Client: Which surface of the target does this antibody Fv cover?

Consultant: It covers a face of the phosphocarrier protein HPr from Lachnospiraceae, where helices bearing hydrophobic side chains and an arginine lie beside strands with a cluster of acidic residues.

Client: Here is the target sequence: MESVKICFDNADEVWKFVNTIRKFDGEYDLAMGSYTVDAKSILGVCALGTGKSLELKLINPKGEENQLLTALHEYMVKK

And here is the starting Fv: VH: EVQLVQSGAEVKKPGSSVKVSCKASGGSSRHPAYSWVRQAPGQGLEWMGVIIPSAGLTNYAQKFQGRVTITADESTSTAYMELSSLRSEDTAVYYCARYGDSQEAFGSWGQGTLVTVSS VL: NFMLTQPHSVSESPGKTVTISCTRSSGSISSGYVQWYQQRPGSAPTTVIYENDERPSGVPDRFSGSIDSSSNSASLTISGLKTEDEADYYCQSLDISSSHFVFGGGTKLTVL

A model of the two together, with the target as the first chain:
Amino acid sequence: MESVKICFDNADEVWKFVNTIRKFDGEYDLAMGSYTVDAKSILGVCALGTGKSLELKLINPKGEENQLLTALHEYMVKK
Amino acid sequence: EVQLVQSGAEVKKPGSSVKVSCKASGGSSRHPAYSWVRQAPGQGLEWMGVIIPSAGLTNYAQKFQGRVTITADESTSTAYMELSSLRSEDTAVYYCARYGDSQEAFGSWGQGTLVTVSS
Amino acid sequence: NFMLTQPHSVSESPGKTVTISCTRSSGSISSGYVQWYQQRPGSAPTTVIYENDERPSGVPDRFSGSIDSSSNSASLTISGLKTEDEADYYCQSLDISSSHFVFGGGTKLTVL
């Protein structure tokens, strides 16, 4: 399972990210170190905060991983 | 289908502390989240704070910062709220609430715990 | 944090339609989801609308929610009013920047 690095610049991006990922059927977590939350939870994602590198974990993507990552492109951390 | 059962009513003196428990049963969430909300007699709902143990988060409303401590024991599915330096204005029904699947809204509310602060 | 302002009370006759407003003081109403809770006297609140316009299972479809960006407000609409709808209603939204929950002041609905 690959992980993807995500970062939010502000609260508006957090809200848009959550609304986007909720459209997908898979199970996804967002992590900061040992702390993890459901990526579809606005409260959980808020708790991890902005301006930090977060790890998107594909727990059970149900075959939609390419569509998901395309939809989340703007939140990905560039290398 | 999550049920929340809170500890019983308490009568406290000013300057003391109270700790209210909230035990959850049913439901299965990877990342449960709980809030405490209070309601003084004849008044509206007032959010006190939230805990998400898996995120390492506790966050308190400004009004209660420094007086409230919210904790959880994941092994017993129990959340706790402790309020210190009690005043008569803290007389209220204290509700615990657990977030639903989306964690936008409370999916379940406890029955409430009346805390009366009087001399 | 922003504030959510509700009318103190509203009243309407059985069978009619009532709308309860919830106006956000700063920032956009569209920047977060709005929930609505019903509280009957002596009881814990229950959720009647979440995510602006979704109904939990068991809530009648005569309850509906909406948001309006031009007035920066949310609305709870109850059609076909019944006497059991007499209750206090609270709107609520999450301030995403602080992770604080904000409740409106509550609206007492009287069904005459």

How should I read your answers?

Consultant: However plausible they seem, the structures and binding effects are all computed, not measured. Numbering is sequential along each chain and follows no antibody scheme. Binder residues carry VH or VL, and the others belong to the target. Each candidate is compared with the template, the best design so far.

Client: Take VH S102G/E104D, in CDR-H3. The serine's backbone hydrogen-bonds to R22, while the glutamate forms a salt bridge with R22 and touches I42. What happens?

Consultant: Predicted binding is improved, and this becomes the template. VH D104 keeps the salt bridge and hydrogen-bonds to S41 and the backbone of I42 and L43. The VH G102 backbone bonds to D38, and VL Y33 meets R22 and I42, although VH Q103 leaves S41. The shorter acid probably suits the exposed backbone at the start of a helix, but neither mutation can be credited alone.

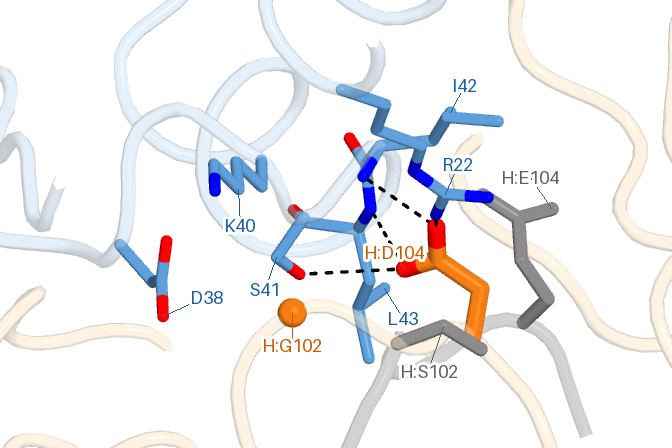
VH S102G/E104D is shown with R22, D38, S41, I42 and L43, with old side chains gray, new ones orange and target residues blue. Throughout, dashed lines are the polar contacts of just the one model drawn; the discussion ignores those that don't recur across predictions.

Client: What about VL E51Q/S99A? The glutamate pairs with R22, and the serine only grazes L43 and C46.

Consultant: Predicted binding is essentially unchanged, so the template stays. VL Q51 hardly reaches R22, VL A99 brushes C46, and VL I96 gains contact with V14. The lost salt bridge may be dispensable because VH D104 also pairs with that arginine.

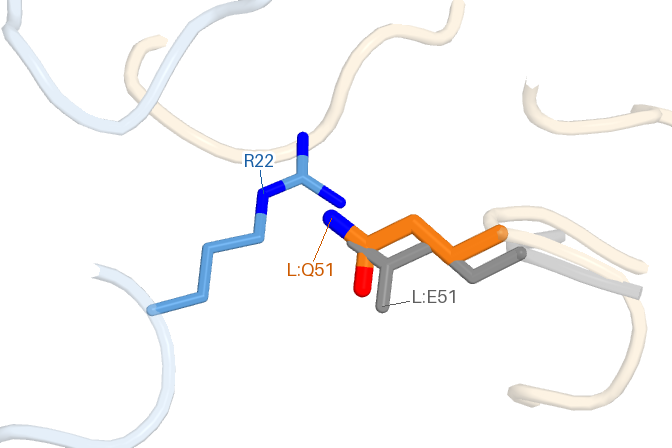
VL E51Q is shown beside target R22.

Client: In VH R30N/Y99L, the arginine being replaced forms salt bridges with E27, D29 and D38, and the tyrosine rests against L43. How does that fare?

Consultant: It scores below the template. VH N30 has no lasting contact, and VH L99 scarcely meets L43. Losing the positive charge at the acidic cluster and thinning the hydrophobic contact could both contribute.

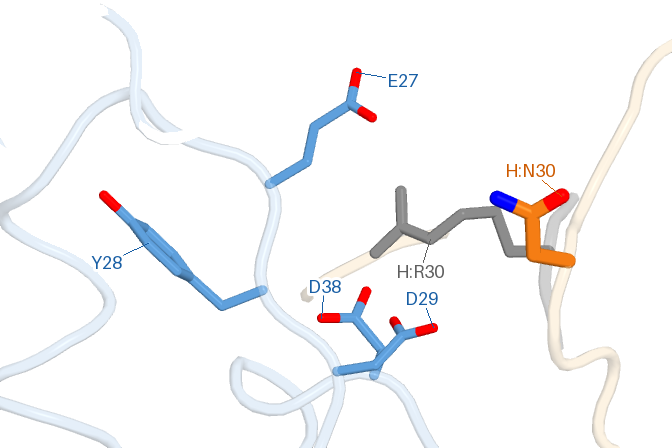
VH R30N is shown with target E27, Y28, D29 and D38.

Client: VH L57, in CDR-H2, lies against A47. What does VH L57F do?

Consultant: Predicted affinity rises, and the mutation joins the template. The phenylalanine has the same partner, so no new contact explains the gain. A broad, flat ring may simply cover the helix surface around a small alanine more fully.

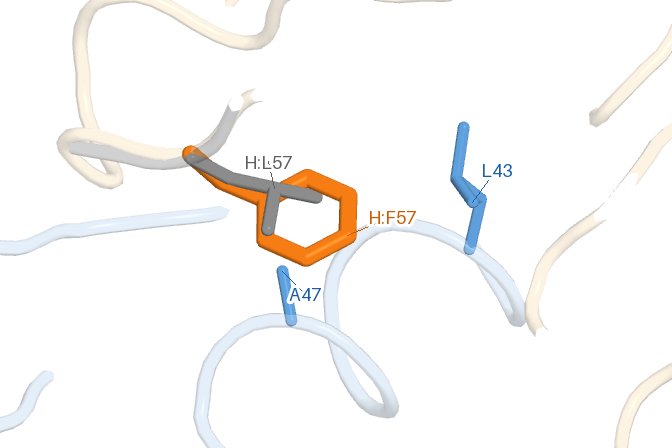
VH L57F is shown near target L43 and A47.

Client: And VH R30H/I52N? Besides its salt bridges, the arginine bonds to the Y28 backbone in this template, and the isoleucine leans on L43.

Consultant: That candidate is far inferior by the score. VH H30 only brushes D29, and VH N52 skims V37 and G44. VH H31 loses its packing with D29, though VL I96 picks up V14. The likely cost is some mix of a mostly neutral histidine facing acids and a polar amide replacing a hydrophobic contact.

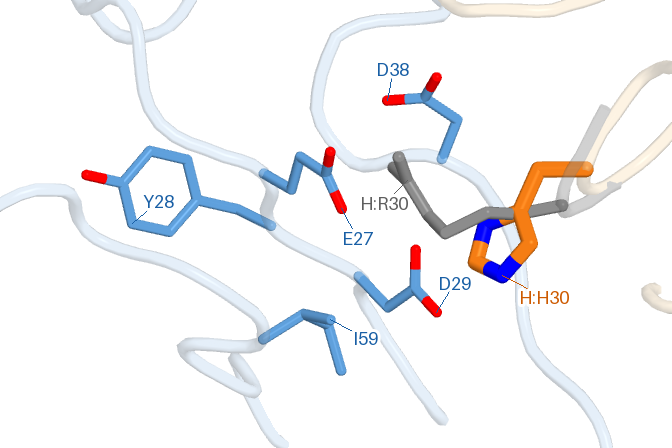
VH R30H is shown with target E27, Y28, D29, D38 and I59.

Client: VH A55 sits just within reach of Y35, T36, V37, A47 and L48, while VL E51 pairs with R22. How does VH A55L/VL E51Y compare?

Consultant: Predicted binding is greatly reduced. The leucine presses on Y35 and V37, and the tyrosine on R22, which also gains bonds to VL Y33 and VL E54. However, VH S54 loses its backbone-to-backbone bond with T36, and VH D104 loses its salt bridge. The added bulk may displace better interactions than it creates.

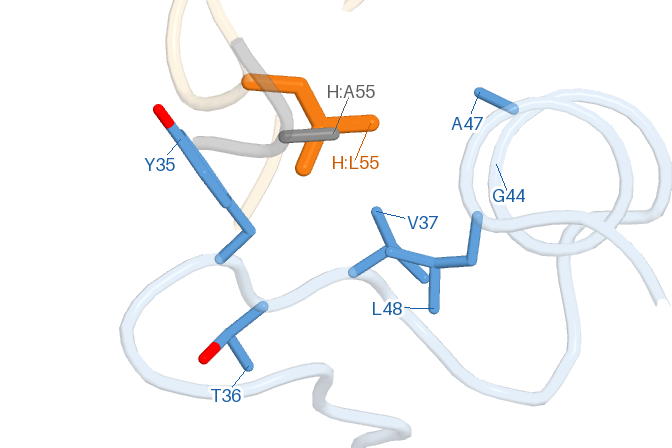
VH A55L is shown among target Y35, T36, V37, G44, A47 and L48.

Client: Both residues changed in VH I52P/Y99R lie against L43. What is the prediction?

Consultant: Predicted affinity falls steeply. VH P52 makes no stable contact, VH R99 forms a salt bridge with D38, and VH R30 loses its bond to Y28. The new charge pair apparently cannot make up for the lost packing, and proline may also distort CDR-H2.

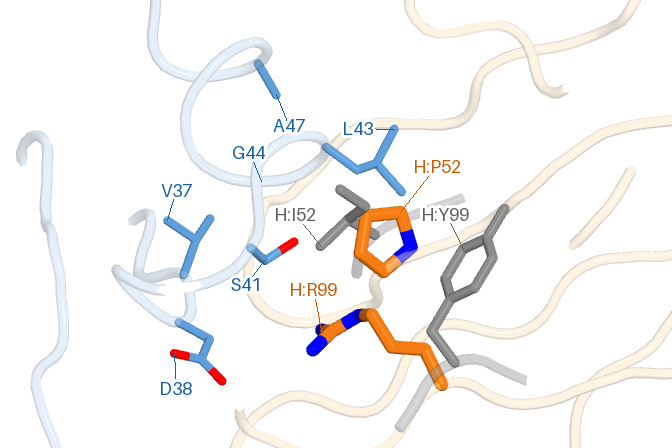
VH I52P/Y99R is shown with target V37, D38, S41 and L43.

Client: VH G56 makes only faint contact with Y35. What comes of VH G56E?

Consultant: It scores about level with the template and is not carried forward. The glutamate lies along Y35, so there seems to be room for a side chain, but little to gain from this one.

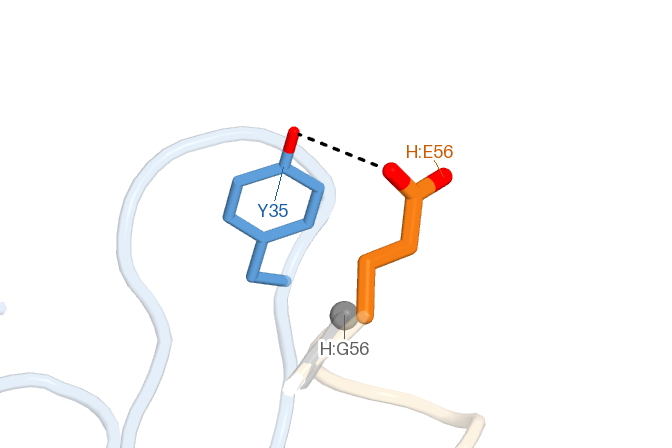
VH G56E is shown beside target Y35.

Client: Consider VH R30K/VL S30T. The arginine spans the acidic cluster, and the serine, in CDR-L1, grazes W15.

Consultant: Predicted affinity holds about steady, and the template is retained. VH K30 bridges only to D29, and VL T30 still grazes W15. VH H31 loses its packing with D29 and VH D104 its bond to L43, while VL I96 reaches V14. This suggests that positive charge here matters more than arginine's full network.

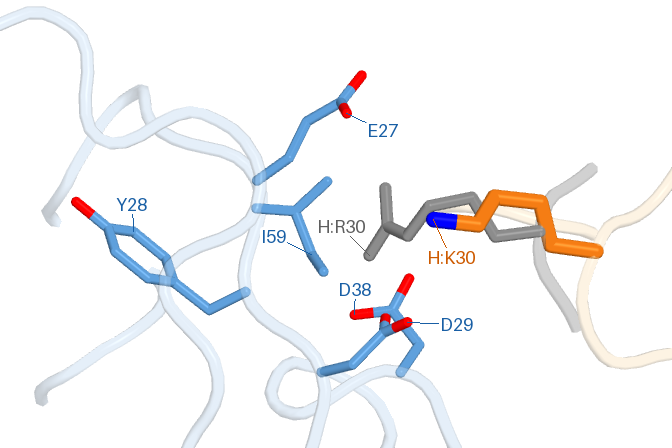
VH R30K is shown with target E27, Y28, D29 and D38.

Client: What about VH R30K/A55V, which changes that same arginine along with the alanine near Y35 and V37?

Consultant: This one is inferior by the score. The lysine again pairs with D29, and the valine meets Y35. VH H31 lets go of D29, and VH S54 loses its backbone pairing with T36. Since lysine is tolerated in the previous candidate, crowding by the branched valine is the likelier cause.

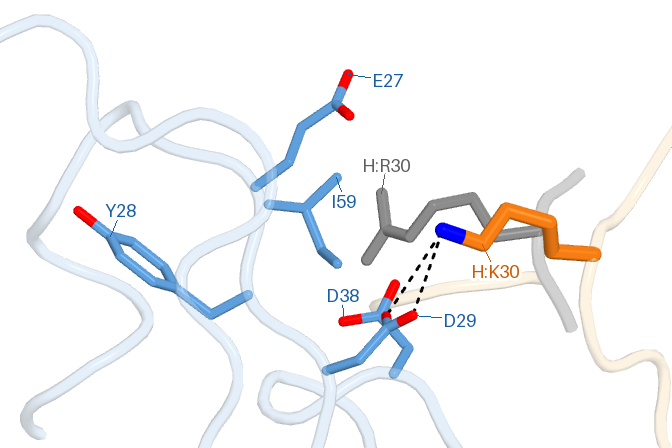
VH R30K is shown in this candidate near target E27, D29, D38 and I59.

Client: And VH A55E alone, replacing the alanine's light contacts with strand and helix?

Consultant: It scores far below the template. The glutamate pushes against V37, G44 and L48, and VH D104 loses its bonds to the I42 and L43 backbone. Here the position is isolated, and the probable trouble is a larger, charged group in a tight, nonpolar space.

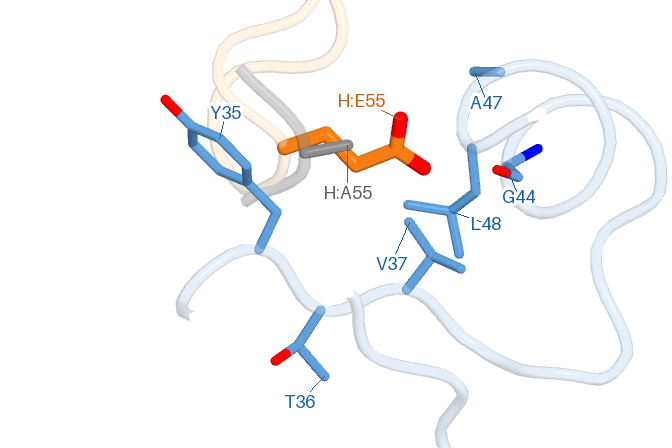
VH A55E is shown among target Y35, V37, G44, A47 and L48.

Client: VH F57 covers A47, and VH D101 sits near D38, another negative charge. How does VH F57W/D101N do?

Consultant: Predicted binding is about the same, so neither mutation is kept. The tryptophan reaches both L43 and A47, and the asparagine lightly touches D38. A larger ring appears acceptable, and removing the like charge brings no evident benefit, although opposing effects could cancel.

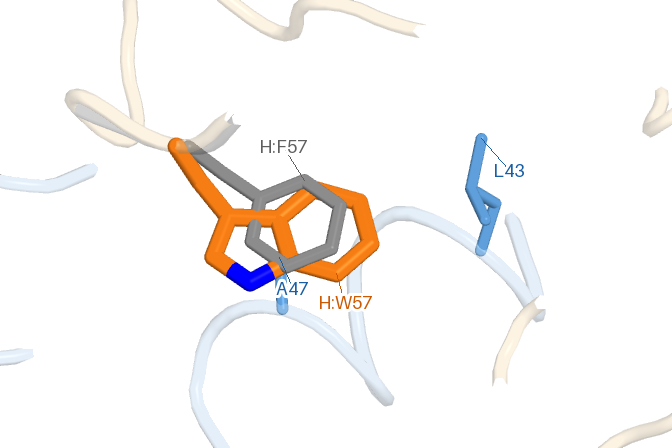
VH F57W is shown with target L43 and A47.

Client: What of VH H31V/A55N? The histidine hydrogen-bonds to D29 and the T36 backbone and nestles against V37 and D38. The alanine skims Y35 and its neighbours.

Consultant: Predicted affinity falls sharply. VH V31 retains only V37, and VH N55 contacts Y35. VH S54 loses its bonds to T36, and VH R30 its bond to Y28. Valine cannot supply histidine's side-chain hydrogen bonds, and enlarging VH A55 probably adds to the damage.

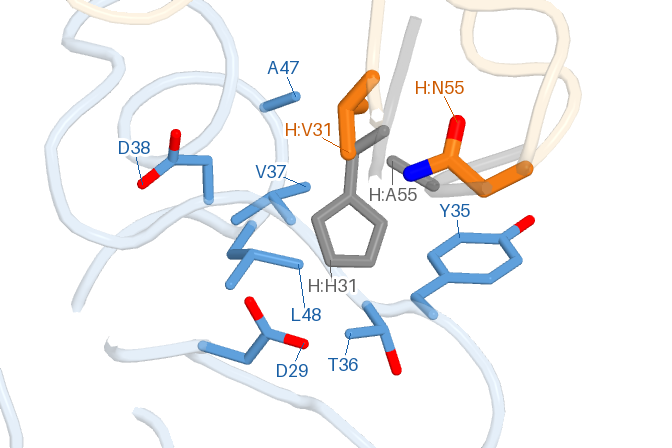
VH H31V/A55N is shown with target D29, Y35, T36, V37 and D38.

Client: VH F57I swaps the ring over A47 for another hydrophobic side chain. What follows?

Consultant: Predicted binding is much reduced. The isoleucine still touches A47, so the contacts alone do not explain it. With leucine also scoring below phenylalanine, and tryptophan apparently tolerated, I infer a preference for an aromatic face.

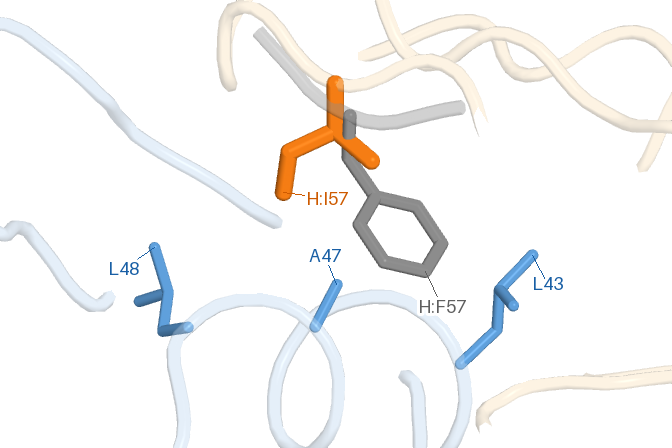
VH F57I is shown near target L43, A47 and L48.

Client: In VH S54Y/Y99I, the original serine hydrogen-bonds to the T36 backbone, and the original tyrosine contacts L43. Where does it rank?

Consultant: It scores below the template. VH Y54 keeps the backbone pairing but lacks the serine's additional bond, and VH I99 hardly reaches L43. A small hydroxyl may fit this strand edge better, though either loss could be responsible.

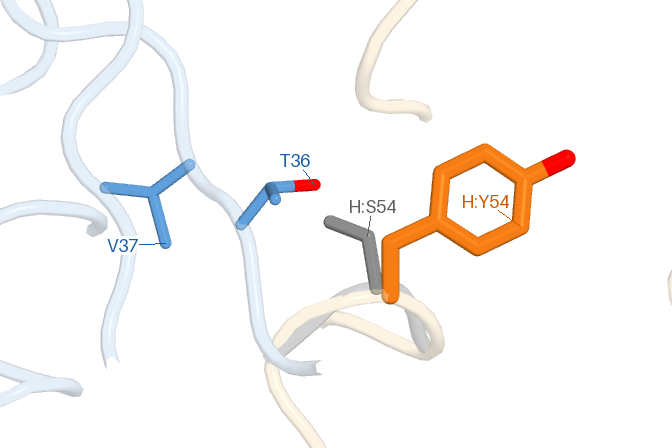
VH S54Y is shown beside target T36 and V37.

Client: VL S99, in CDR-L3, just brushes L43 and C46. What does VL S99N do?

Consultant: Predicted binding is effectively unchanged, and the template stands. The asparagine settles against L43, but a short polar amide probably gains little from a leucine.

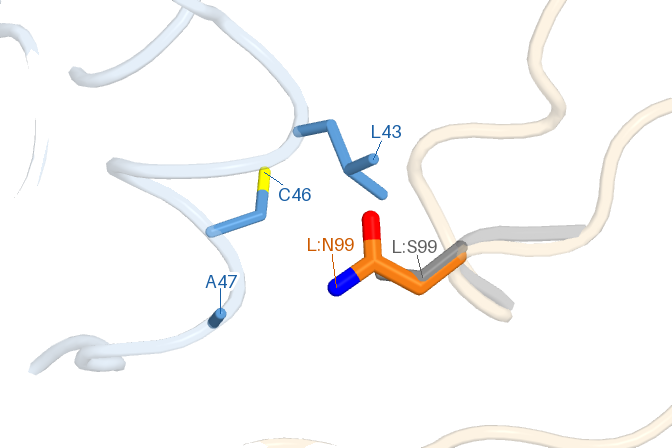
VL S99N is shown with target L43, C46 and A47.

Client: And VH A33I/VL S99K? The alanine, in CDR-H1, has no consistent contact, and the serine has that same light touch on L43 and C46.

Consultant: This candidate is superior by the score and becomes the template. VL K99 lies across L43 and C46, and VH I33 grazes S41 and L43, while VH Y99 loses its packing with L43. Lysine's long hydrocarbon stem may cover the helix, and isoleucine may fill space nearby, but their shares cannot be separated.

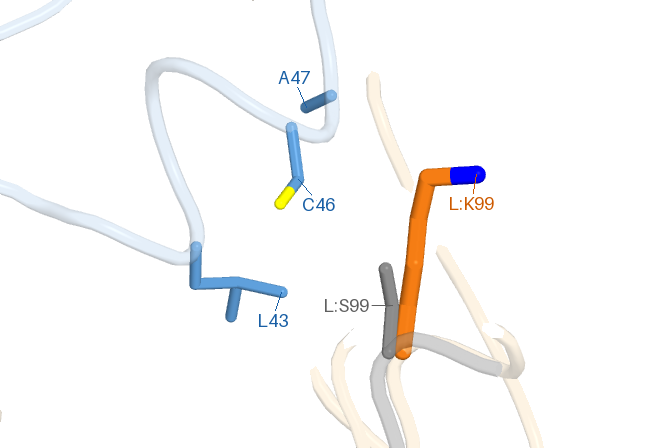
VL S99K is shown with target L43, C46 and A47.

Client: Which design is best overall?

Consultant: That one, which scores far above the start and has a confidently predicted interface. It carries VH A33I/L57F/S102G/E104D and VL S99K.

Its sequence is: VH: EVQLVQSGAEVKKPGSSVKVSCKASGGSSRHPIYSWVRQAPGQGLEWMGVIIPSAGFTNYAQKFQGRVTITADESTSTAYMELSSLRSEDTAVYYCARYGDGQDAFGSWGQGTLVTVSS VL: NFMLTQPHSVSESPGKTVTISCTRSSGSISSGYVQWYQQRPGSAPTTVIYENDERPSGVPDRFSGSIDSSSNSASLTISGLKTEDEADYYCQSLDISSKHFVFGGGTKLTVL

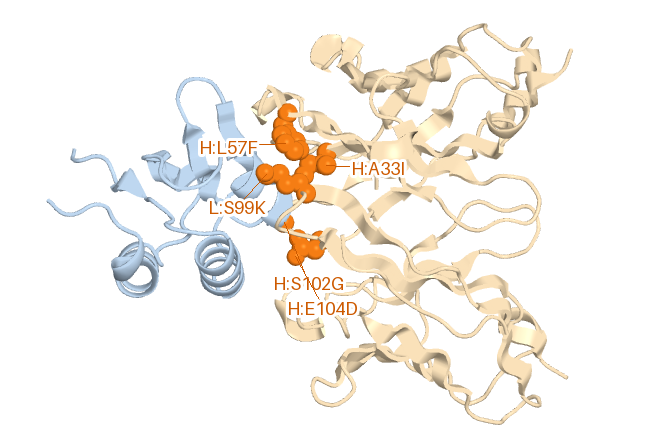
The whole final complex is shown with the target pale blue, the binder pale orange and the side chains that differ from the start as orange spheres.

Client: So what does this target want from a binder?

Consultant: Along the strands, the predictions favor a positive charge at VH 30 facing the acidic cluster, with VH H31 and VH S54 supplying hydrogen bonds around D29 and T36. In CDR-H3, they favor VH G102 together with VH D104, whose short acid pairs with R22.

On the helices, they favor an aromatic ring at VH 57 over A47 and nonpolar cover for L43. In the final model that cover comes from VH V50, VH I52, VL L94, VL F101 and VL K99, the lysine being favored in combination with VH I33. VL Y33 and VL I96 cover W15 and I42, though no candidate tests them.

The predictions argue most directly against glutamate at VH 55 and an aliphatic side chain at VH 57. Every candidate that enlarges VH A55 scores lower, even as it adds contacts. So does every one that removes the charge at VH 30 or replaces VH I52 or VH Y99, though that evidence comes from paired mutations. Added bulk looks worthwhile only where it leaves the hydrogen bonds to the strand intact.